# A helical minibinder against a TauD/TfdA-like protein

The target is a TauD/TfdA-like domain-containing protein from Micrococcales, and the chain shown may be just one domain of it. The site is a largely nonpolar surface formed by helices, strands and nearby loops. Every structure here is computed, and every effect on binding is a prediction rather than a measurement.

Target sequence: MAEQRGWADDIVAPPTGASLWFQDLESRLQFQAEQLGLVPVENRRGQSHVSRLRPTTPQEAHPASLSAQVGLGQQPLHTDGAHLRTVPDYVVMWSETTNSTPTRVWHPRRALSSSDQSGVFIVRSGRETWLSPAHDGGGLRFDPGCMSPCDAFARRTARILQDPPPDEVHEIRWDTPWKVLVLANRQVLHGRAAVIDGDQERTLGRVAYYKAGAR

Starting binder, 72 residues: SEEIIEDIIAILNMILNPYIEYDGDLEALEKNGKGTPATKKRRKELKFAIKKIREEIAKLEKQLKKLREASQ

The predicted pose of the binder on its target:
């Protein structure tokens, strides 16, 4: 019997098969997240931990964002929160509606085993800069939008992380409403594909979490 | 790893709860004669999403069991 490919089969850990929204999702999740030892990443003091991701042109985008660099084109594969001193452990994304612009996800297997130990990047976080390799506590830290290689090892690591084997990249399609994607953010790289014409008004919800005691 | 899979299962269960509650709220509306084509469509979408989340949790639980057995 031939195996049928479904939308659930396009997911690299963590696989998800659904979309989710509503305004009280954040509040309903907050109590349960605390019971799991998950701490939401704070965007700003007193503001929602949920980000709304809308495709933007370079002119519309925040100057420090990937959208300022690529606009509606394909985002490079990256780690969410690579500019933070501690990389978030998990990222949850969801869409209340469907759209045709997939999210690309890649789990690098051996790309960093030897080359990432000494390669140094400049990380930009607002007005501050600091130095880091492309890892954080045994997981990945990589975002070419805010990290620039300083040496030959880092340039090689960046080339590796920006050139995934095509058969290892999975496209998560937002083809059913209420779909949810859970990413082990330090184990995978992800990015929005080039925005498909007609998807300029689509939004995804996103929240990131630290797992307490995982550092 | 085992811990990551455990965390993802927990996160998916955490997400599943509000979906189930929302479908239950819509069911109550329908029982009270206040159902509309929009509430019926929303329930169909939520039931599909709930089913898919549960299927994914079951897959991850099988993967976790295999990983635990391999480590013994």
């Amino acid at each position: 019997m031939a195996e049928q490919r479904g939308w659930a089969d396009d997911i690299v850990a963590p696989p998800t098969g659904a979309s989710l929204w509503f305004q009280d999702l954040e509040s309903r999740l907050q109590f349960q997240a605390e019971q799991l030892g998950l701490v939401p990443v704070e965007n700003r003091r007193g503001q929602s931990h949920v980000s709304r991701l809308r495709p933007t042109t370079p002119q519309e985008a925040h100057p420090a964002s990937l959208s300022a660099q690529v606009g509606l084109g394909q985002q490079p594969l990256h780690t969410d929160g690579a500019h933070l001193r501690t990389v978030p452990d998990y990222v949850v994304m969801w869409s209340e509606t469907t759209n045709s612009t997939p999210t690309r996800v890649w789990h690098p297997r051996r790309a960093l085993s030897s080359s990432d130990q000494s390669g140094v990047f400049i990380v930009r976080s607002g007005r501050e800069t600091w130095l880091s390799p492309a890892h954080d506590g045994g997981g990945l830290r990589f975002d070419p939008g805010c990290m620039s290689p300083c040496d030959a090892f880092a340039r090689r690591t960046a080339r590796i992380l920006q050139d995934p084997p095509p058969d290892e990249v999975h496209e998560i399609r937002w083809d059913t409403p209420w779909k949810v994607l859970v990413l082990a953010n330090r184990q995978v790289l992800h990015g929005r594909a080039a925005v498909i014409d007609g998807d300029q008004e689509r939004t995804l919800g996103r929240v990131a979490y630290y797992k307490a005691g995982a550092r | 790893s085992e811990e990551i899979i455990e965390d993802i299962i927990a996160i998916l269960n955490m997400i599943l709860n509000p979906y189930i509650e929302y479908d239950g709220d819509l069911e109550a509306l329908e029982k009270n004669g206040k159902g509309t084509p929009a509430t019926k469509k929303r329930r169909k979408e939520l039931k599909f999403a709930i089913k898919k989340i549960r299927e994914e949790i079951a897959k991850l639980e099988k993967q976790l069991k295999k990983l635990r057995e391999a480590s013994q």

The binder's first helix runs from the target's Lys211 and Tyr90, past Val182 and Val180, to Leu25 and Arg28. Its second helix meets the target loop around Thr176 and Pro177, and both helices touch the target's Trp178. All replacements are in the binder, and each variant is built from and compared with the best design so far.

## The strand surface and target Trp178

The first variant changes isoleucine 11 to arginine and tyrosine 22 to histidine; its predicted classification is strongly affinity-reducing. In the starting binder, Ile11 rests on the target's Leu38, Tyr90 and Val182, and Tyr22 on the target's Trp178. The variant cannot be placed on the target with confidence. Burying a charge in that nonpolar patch is probably costly, though the histidine may contribute too.

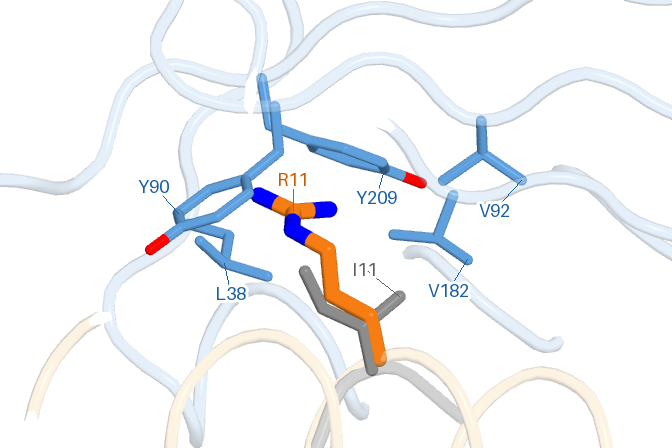
Isoleucine 11 to arginine, with the variant laid onto the earlier pose near target Leu38, Tyr90 and Val182; the old side chain is gray, the new one orange and target residues blue. Dashes in these pictures mark polar contacts in a single prediction; the description keeps to bonds found in a majority of the models.

With arginine 42 to lysine in place, the binder is expected to bind about as well as before. Arginine lies against the target's Trp178, whereas lysine only grazes it in a shifted pose. The positive charge is kept, and the fuller contact appears dispensable. The starting design stays.

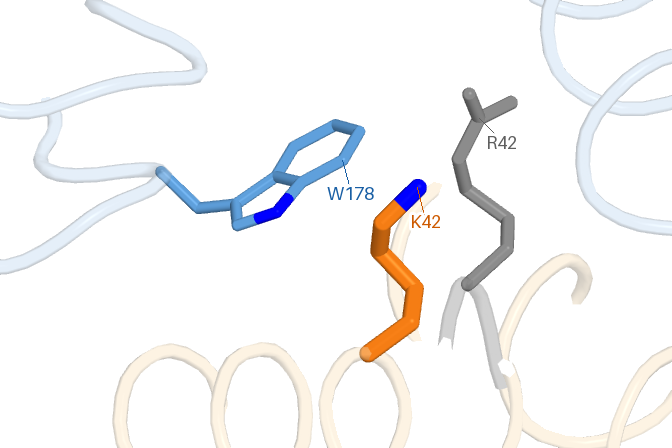
Arginine 42 to lysine, beside target Trp178.

For tyrosine 22 to glutamate, the predicted direction of binding is sharply downward. The ring's contact with the target's Trp178 gives way to a faint one with Trp21. As the binder shifts, its Tyr19 loses a hydrogen bond to the backbone of target Trp178, although its Phe48 reaches target Pro15. In this design, losing both the ring contact and that bond may explain the drop.

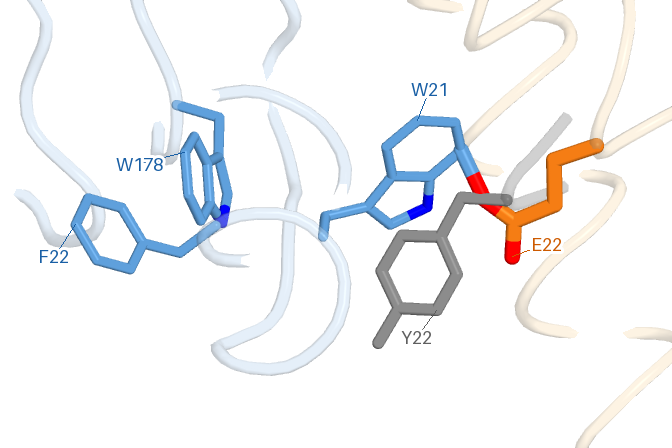
Tyrosine 22 to glutamate, with target Trp21, Phe22 and Trp178.

## Around target Arg28 and Lys211

What glutamate 21 to lysine, alanine 49 to glycine and glutamate 56 to leucine do together is greatly weaken predicted binding. The binder's Glu21 forms a salt bridge with target Arg28, while lysine brings a like charge and hardly meets it. In the altered pose, position 49 trades a faint contact with target Trp178 for one with Pro14, and the new leucine brushes the target's Ile11. Charge repulsion and a helix loosened by glycine are both plausible causes.

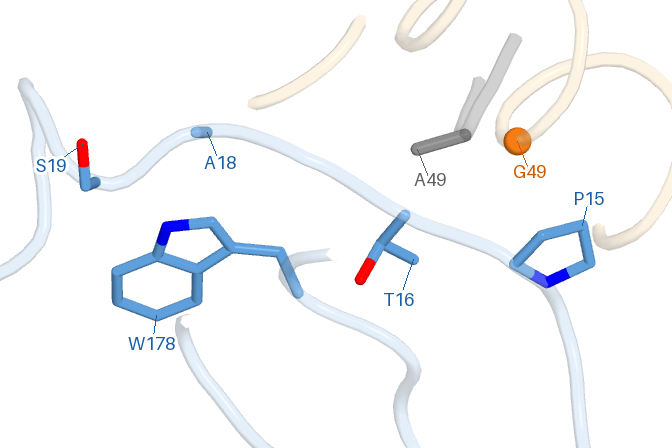
Alanine 49 to glycine, with target Pro15, Thr16, Ala18, Ser19 and Trp178.

The variant with glutamate 21 to glutamine is classed as affinity-neutral in the prediction. Glutamine gives up the salt bridge but still leans on target Arg28, and a shift brings the binder's Tyr22 against target Trp7. The charge pair therefore seems optional when a similar polar side chain remains. The starting design is retained.

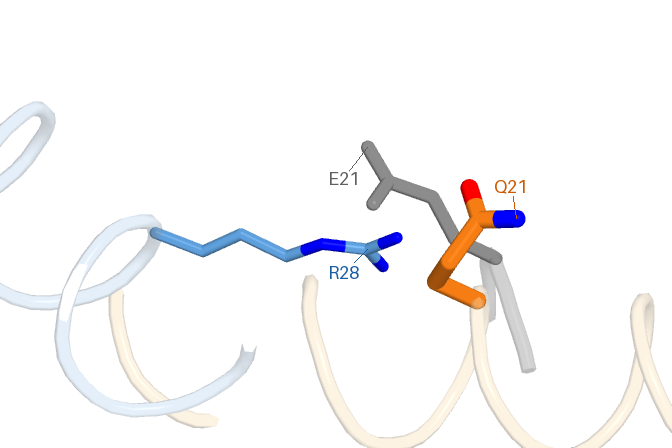
Glutamate 21 to glutamine, beside target Arg28.

With aspartate 7 to phenylalanine, tyrosine 22 to isoleucine and phenylalanine 48 to tryptophan in place, the binder is expected to bind far worse. Its Asp7 hydrogen-bonds to target Tyr90 and forms a salt bridge with Lys211; phenylalanine touches both, plus Leu38, but can make neither bond. Position 22 moves from target Trp178 to Trp21, and position 48 stays on Thr176. The shifted pose adds contacts, including a salt bridge from binder Asp25 to target Arg28, yet these do not compensate. The lost polar bonds are one possible cause.

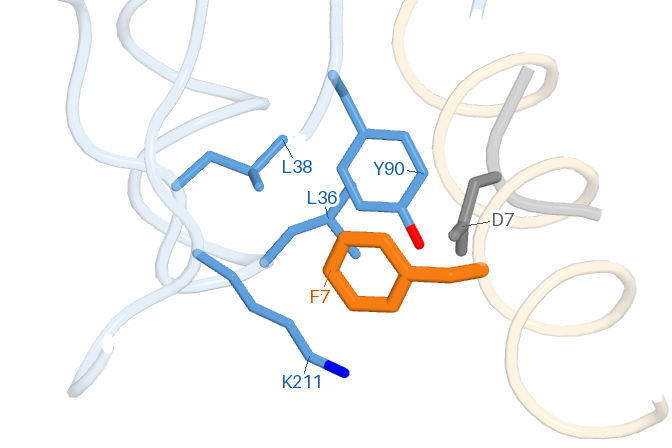
Aspartate 7 to phenylalanine, with target Leu36, Leu38, Tyr90 and Lys211.

## The target's helical face and adjoining loops

For proline 18 to isoleucine, aspartate 25 to glycine and arginine 42 to lysine together, predicted binding goes upward. The proline touches target Leu25, whereas isoleucine settles against Leu29 and Gln32 as the pose changes, and the binder's Met14 leaves Leu29. Position 25 makes no lasting contact either way, and position 42 stays on target Trp178. Removing a proline may steady the helix while adding nonpolar surface, but that replacement is not isolated. All three are carried forward in the new best design so far.

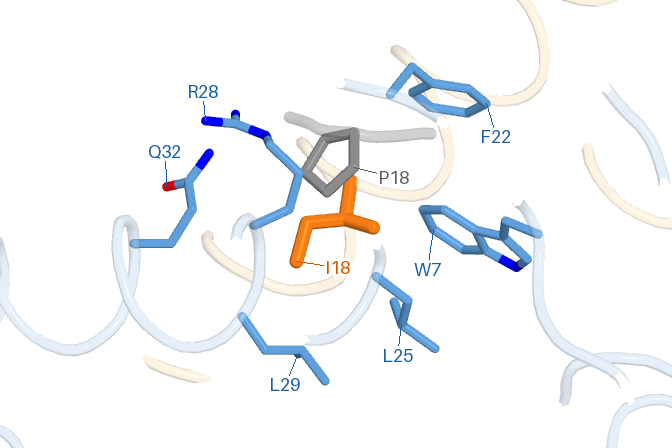
Proline 18 to isoleucine, with target Leu25, Arg28, Leu29 and Gln32.

What leucine 46 to asparagine does to predicted binding is weaken it severely. Leucine sits against target Trp178, while asparagine only skims Pro14 and Pro15. The binder moves, its Ile8 and Leu12 come off target Val182, and its Met14 leaves Ala33. A nonpolar contact from the second helix apparently helps hold the first helix in place.

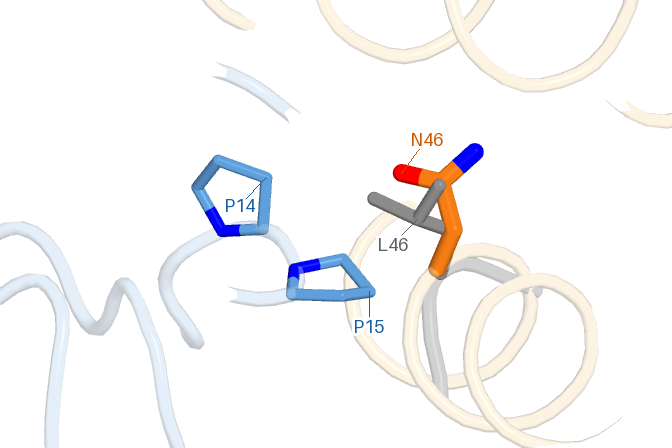
Leucine 46 to asparagine, with the old binder laid onto the new pose near target Pro14 and Pro15.

The next variant combines aspartate 7 to tyrosine, isoleucine 18 to leucine and leucine 46 to glutamate, and is predicted to be strongly affinity-reducing. The tyrosine hydrogen-bonds to the backbone of target Ala212 but loses aspartate's bonds to Tyr90 and Lys211. The leucine keeps target Leu29 and Gln32 and adds Arg28, while the glutamate touches and hydrogen-bonds to Trp178. In the shifted pose, binder Tyr22 leaves target Phe22. The new hydrogen bonds may be poor payment for a lost salt bridge and a charge at position 46.

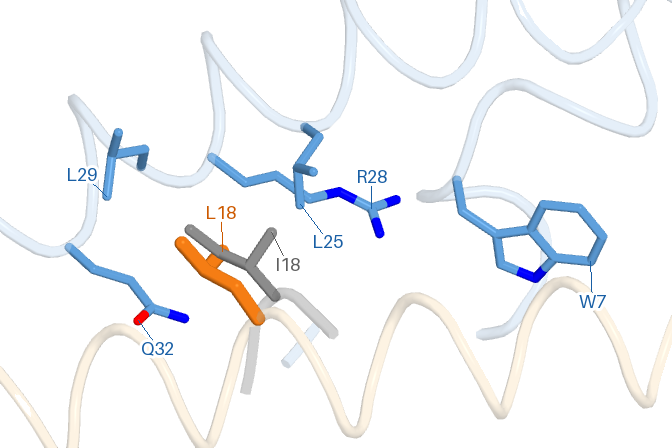
Isoleucine 18 to leucine, with target Leu25, Arg28, Leu29 and Gln32.

With glutamate 21 to isoleucine and alanine 49 to asparagine in place, the modelled binder holds the target far less well. Position 21 loses its salt bridge to target Arg28 and, unlike the earlier glutamine, keeps no stable contact. Position 49 exchanges its fit against target Trp178 for a hydrogen bond to the backbone of Pro177. The binder shifts, pulling its Ile18 off target Leu29 and Gln32 and its Tyr22 off Trp178. The larger asparagine may push it out of position, though either replacement could be responsible.

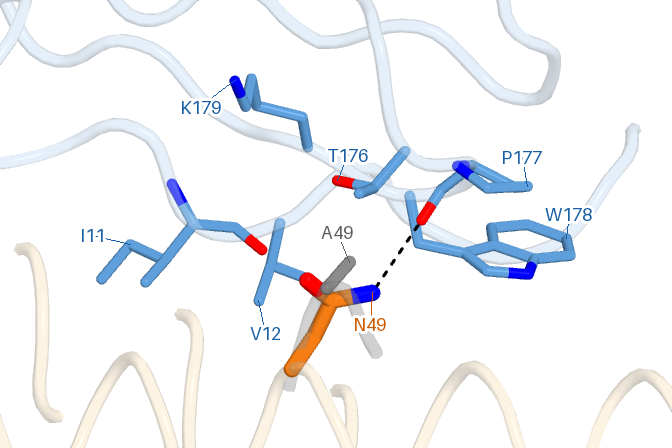
Alanine 49 to asparagine, with target Thr176, Pro177, Trp178 and Lys179.

For tyrosine 22 to glutamate, aspartate 23 to asparagine and phenylalanine 48 to alanine, predicted binding moves in no clear direction. With a change of pose, position 22 goes from target Phe22 and Trp178 to Trp21. Position 23 stays off the target, and position 48 loses target Thr176. The contacts do not explain why glutamate is tolerated here after its earlier cost, but both the parent design and the accompanying replacements differ. The variant is not kept.

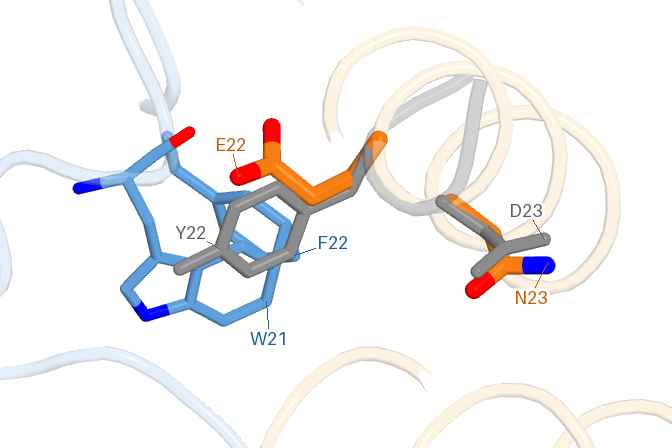
Tyrosine 22 to glutamate and aspartate 23 to asparagine, with the old binder laid onto the new pose near target Trp21 and Phe22.

What isoleucine 18 to asparagine and lysine 42 to arginine do to predicted binding is weaken it. The pose shifts, and asparagine hydrogen-bonds to target Gln32 in place of isoleucine's packing against Leu29 and Gln32. Position 42 stays on target Trp178. Since swapping arginine and lysine mattered little earlier, the lost nonpolar contact at 18 is the likelier cause.

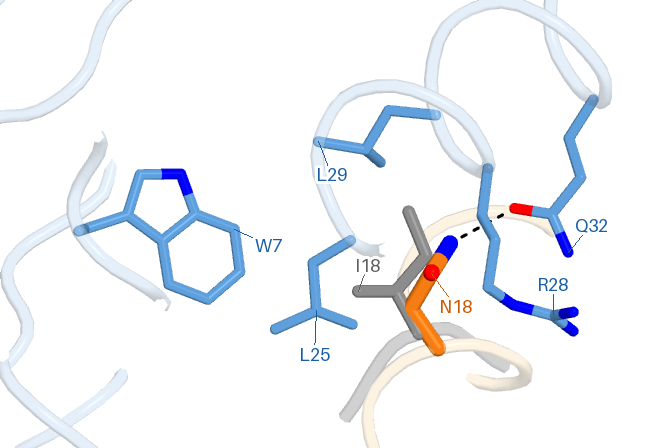
Isoleucine 18 to asparagine, with target Leu25, Arg28, Leu29 and Gln32.

## Along the binder's first helix

The variant with glutamate 3 to asparagine and isoleucine 4 to glutamate is classed, by prediction, as affinity-reducing. Position 3 loses its salt bridge to target Lys211 and just brushes Tyr90. Position 4 stays against target Gln187 and gains a hydrogen bond to it, while the binder's Ile18 loses target Gln32. That exposed hydrogen bond, competing with water, may not offset the losses.

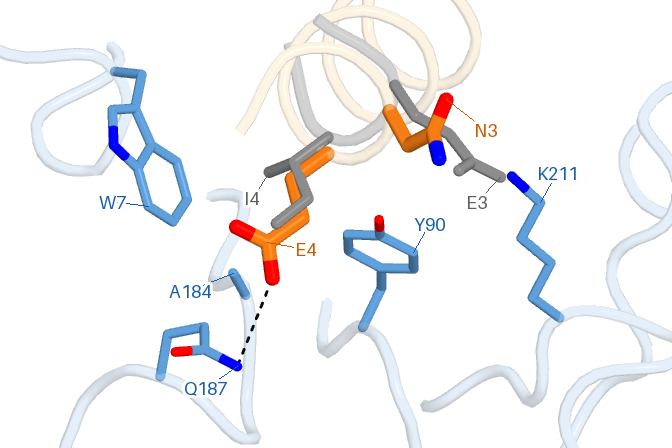
Isoleucine 4 to glutamate and glutamate 3 to asparagine, with target Tyr90, Gln187 and Lys211.

With leucine 12 to tyrosine in place, the binder is expected to bind better. Leucine touches target Val182; tyrosine covers both Val180 and Val182 and hydrogen-bonds to the backbone of Val182. The ring and hydroxyl seem well suited to a strand that offers nonpolar side chains beside an available backbone group. This variant becomes the best design so far.

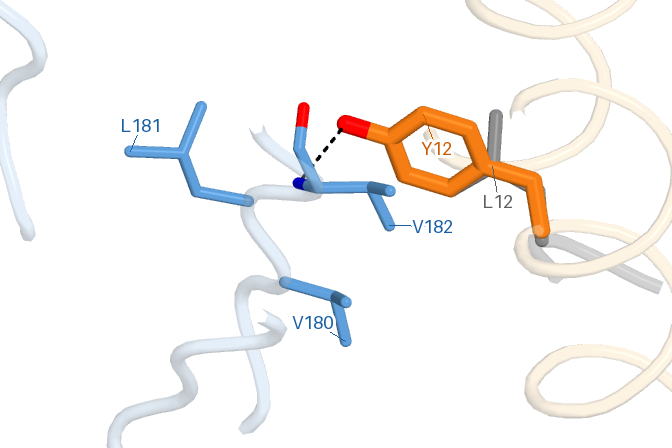
Leucine 12 to tyrosine, with target Val180, Leu181 and Val182.

For isoleucine 8 to leucine, predicted binding is essentially level. Both side chains lie against target Tyr90 and Val182, suggesting that the branching matters little at this size. Isoleucine is retained.

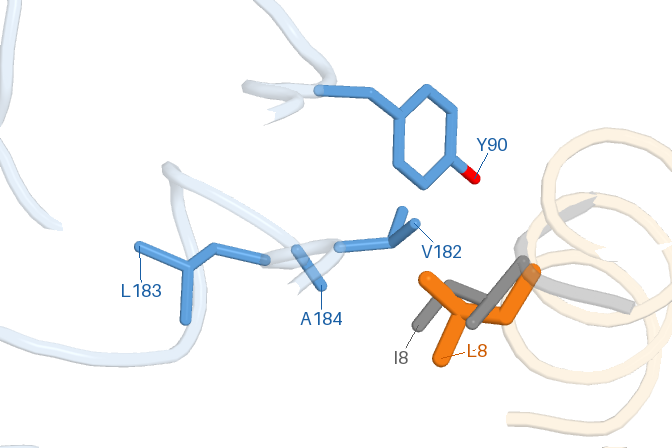
Isoleucine 8 to leucine, with target Tyr90, Val182, Leu183 and Ala184.

What isoleucine 15 to phenylalanine and tyrosine 22 to phenylalanine do to predicted binding is strengthen it. Position 15 extends from target Val180 to Leu29, Val92 and Trp94 as well. Position 22 moves from target Phe22 and Trp178 to Trp21, Asp24 and Arg28. In the adjusted pose, binder Ile11 gains target Val92, while binder Glu3, Ala10 and Ile18 lose target Lys211, Leu36 and Gln32, respectively. Better filling of the nonpolar hollow between helix and strands probably outweighs these losses, though the credit cannot be divided. Both replacements are kept.

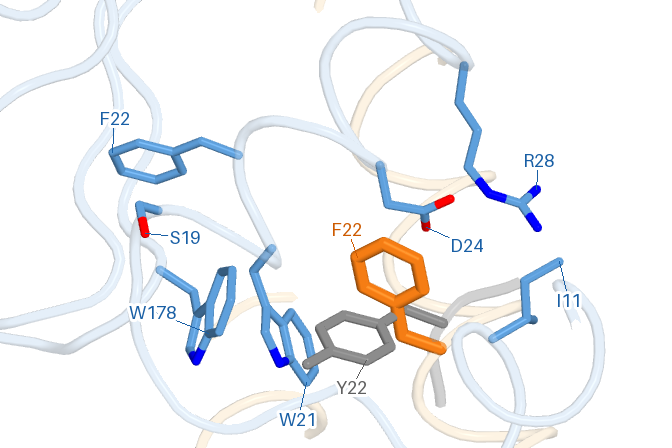
Tyrosine 22 to phenylalanine, with target Trp21, Phe22, Asp24, Arg28 and Trp178.

## What the target asks of a binder

That last variant is the best overall, with a confidently modelled interface and far better predicted binding than the start. It carries Tyr12, Phe15, Ile18, Phe22, Gly25 and Lys42.

Final sequence: SEEIIEDIIAIYNMFLNIYIEFDGGLEALEKNGKGTPATKKKRKELKFAIKKIREEIAKLEKQLKKLREASQ

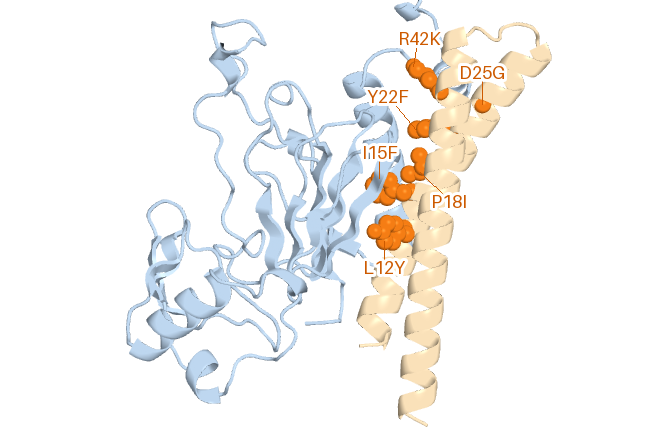
The final complex, with the target pale blue, the binder pale orange and side chains that differ from the start as orange spheres.

The predictions favor a nonpolar stripe along the binder's first helix. Isoleucine or leucine at 8 and isoleucine at 11 cover target Tyr90 and Val182, while Met14, Phe15 and Ile18 surround target Leu29. Tyrosines at 12 and 19 combine packing with hydrogen bonds to the backbone of target Val182 and Trp178. Phenylalanine at 22 fits the best design, although a ring there is not always required.

At the edges, they favor keeping binder Asp7 against target Tyr90 and Lys211, and glutamate or glutamine at 21 facing target Arg28. On the second helix, they favor leucine at 46 and a small alanine at 49 against target Trp178, with either lysine or arginine at 42.

The clearest thing to avoid is a polar side chain at 46. Variants that replace several residues also argue, less directly, against a charge at 11, aromatics at 7, asparagine at 18, lysine or isoleucine at 21, and glycine or asparagine at 49. Throughout, the predictions favor a new hydrogen bond when it adds to the nonpolar packing, and disfavor it when it comes at that packing's expense.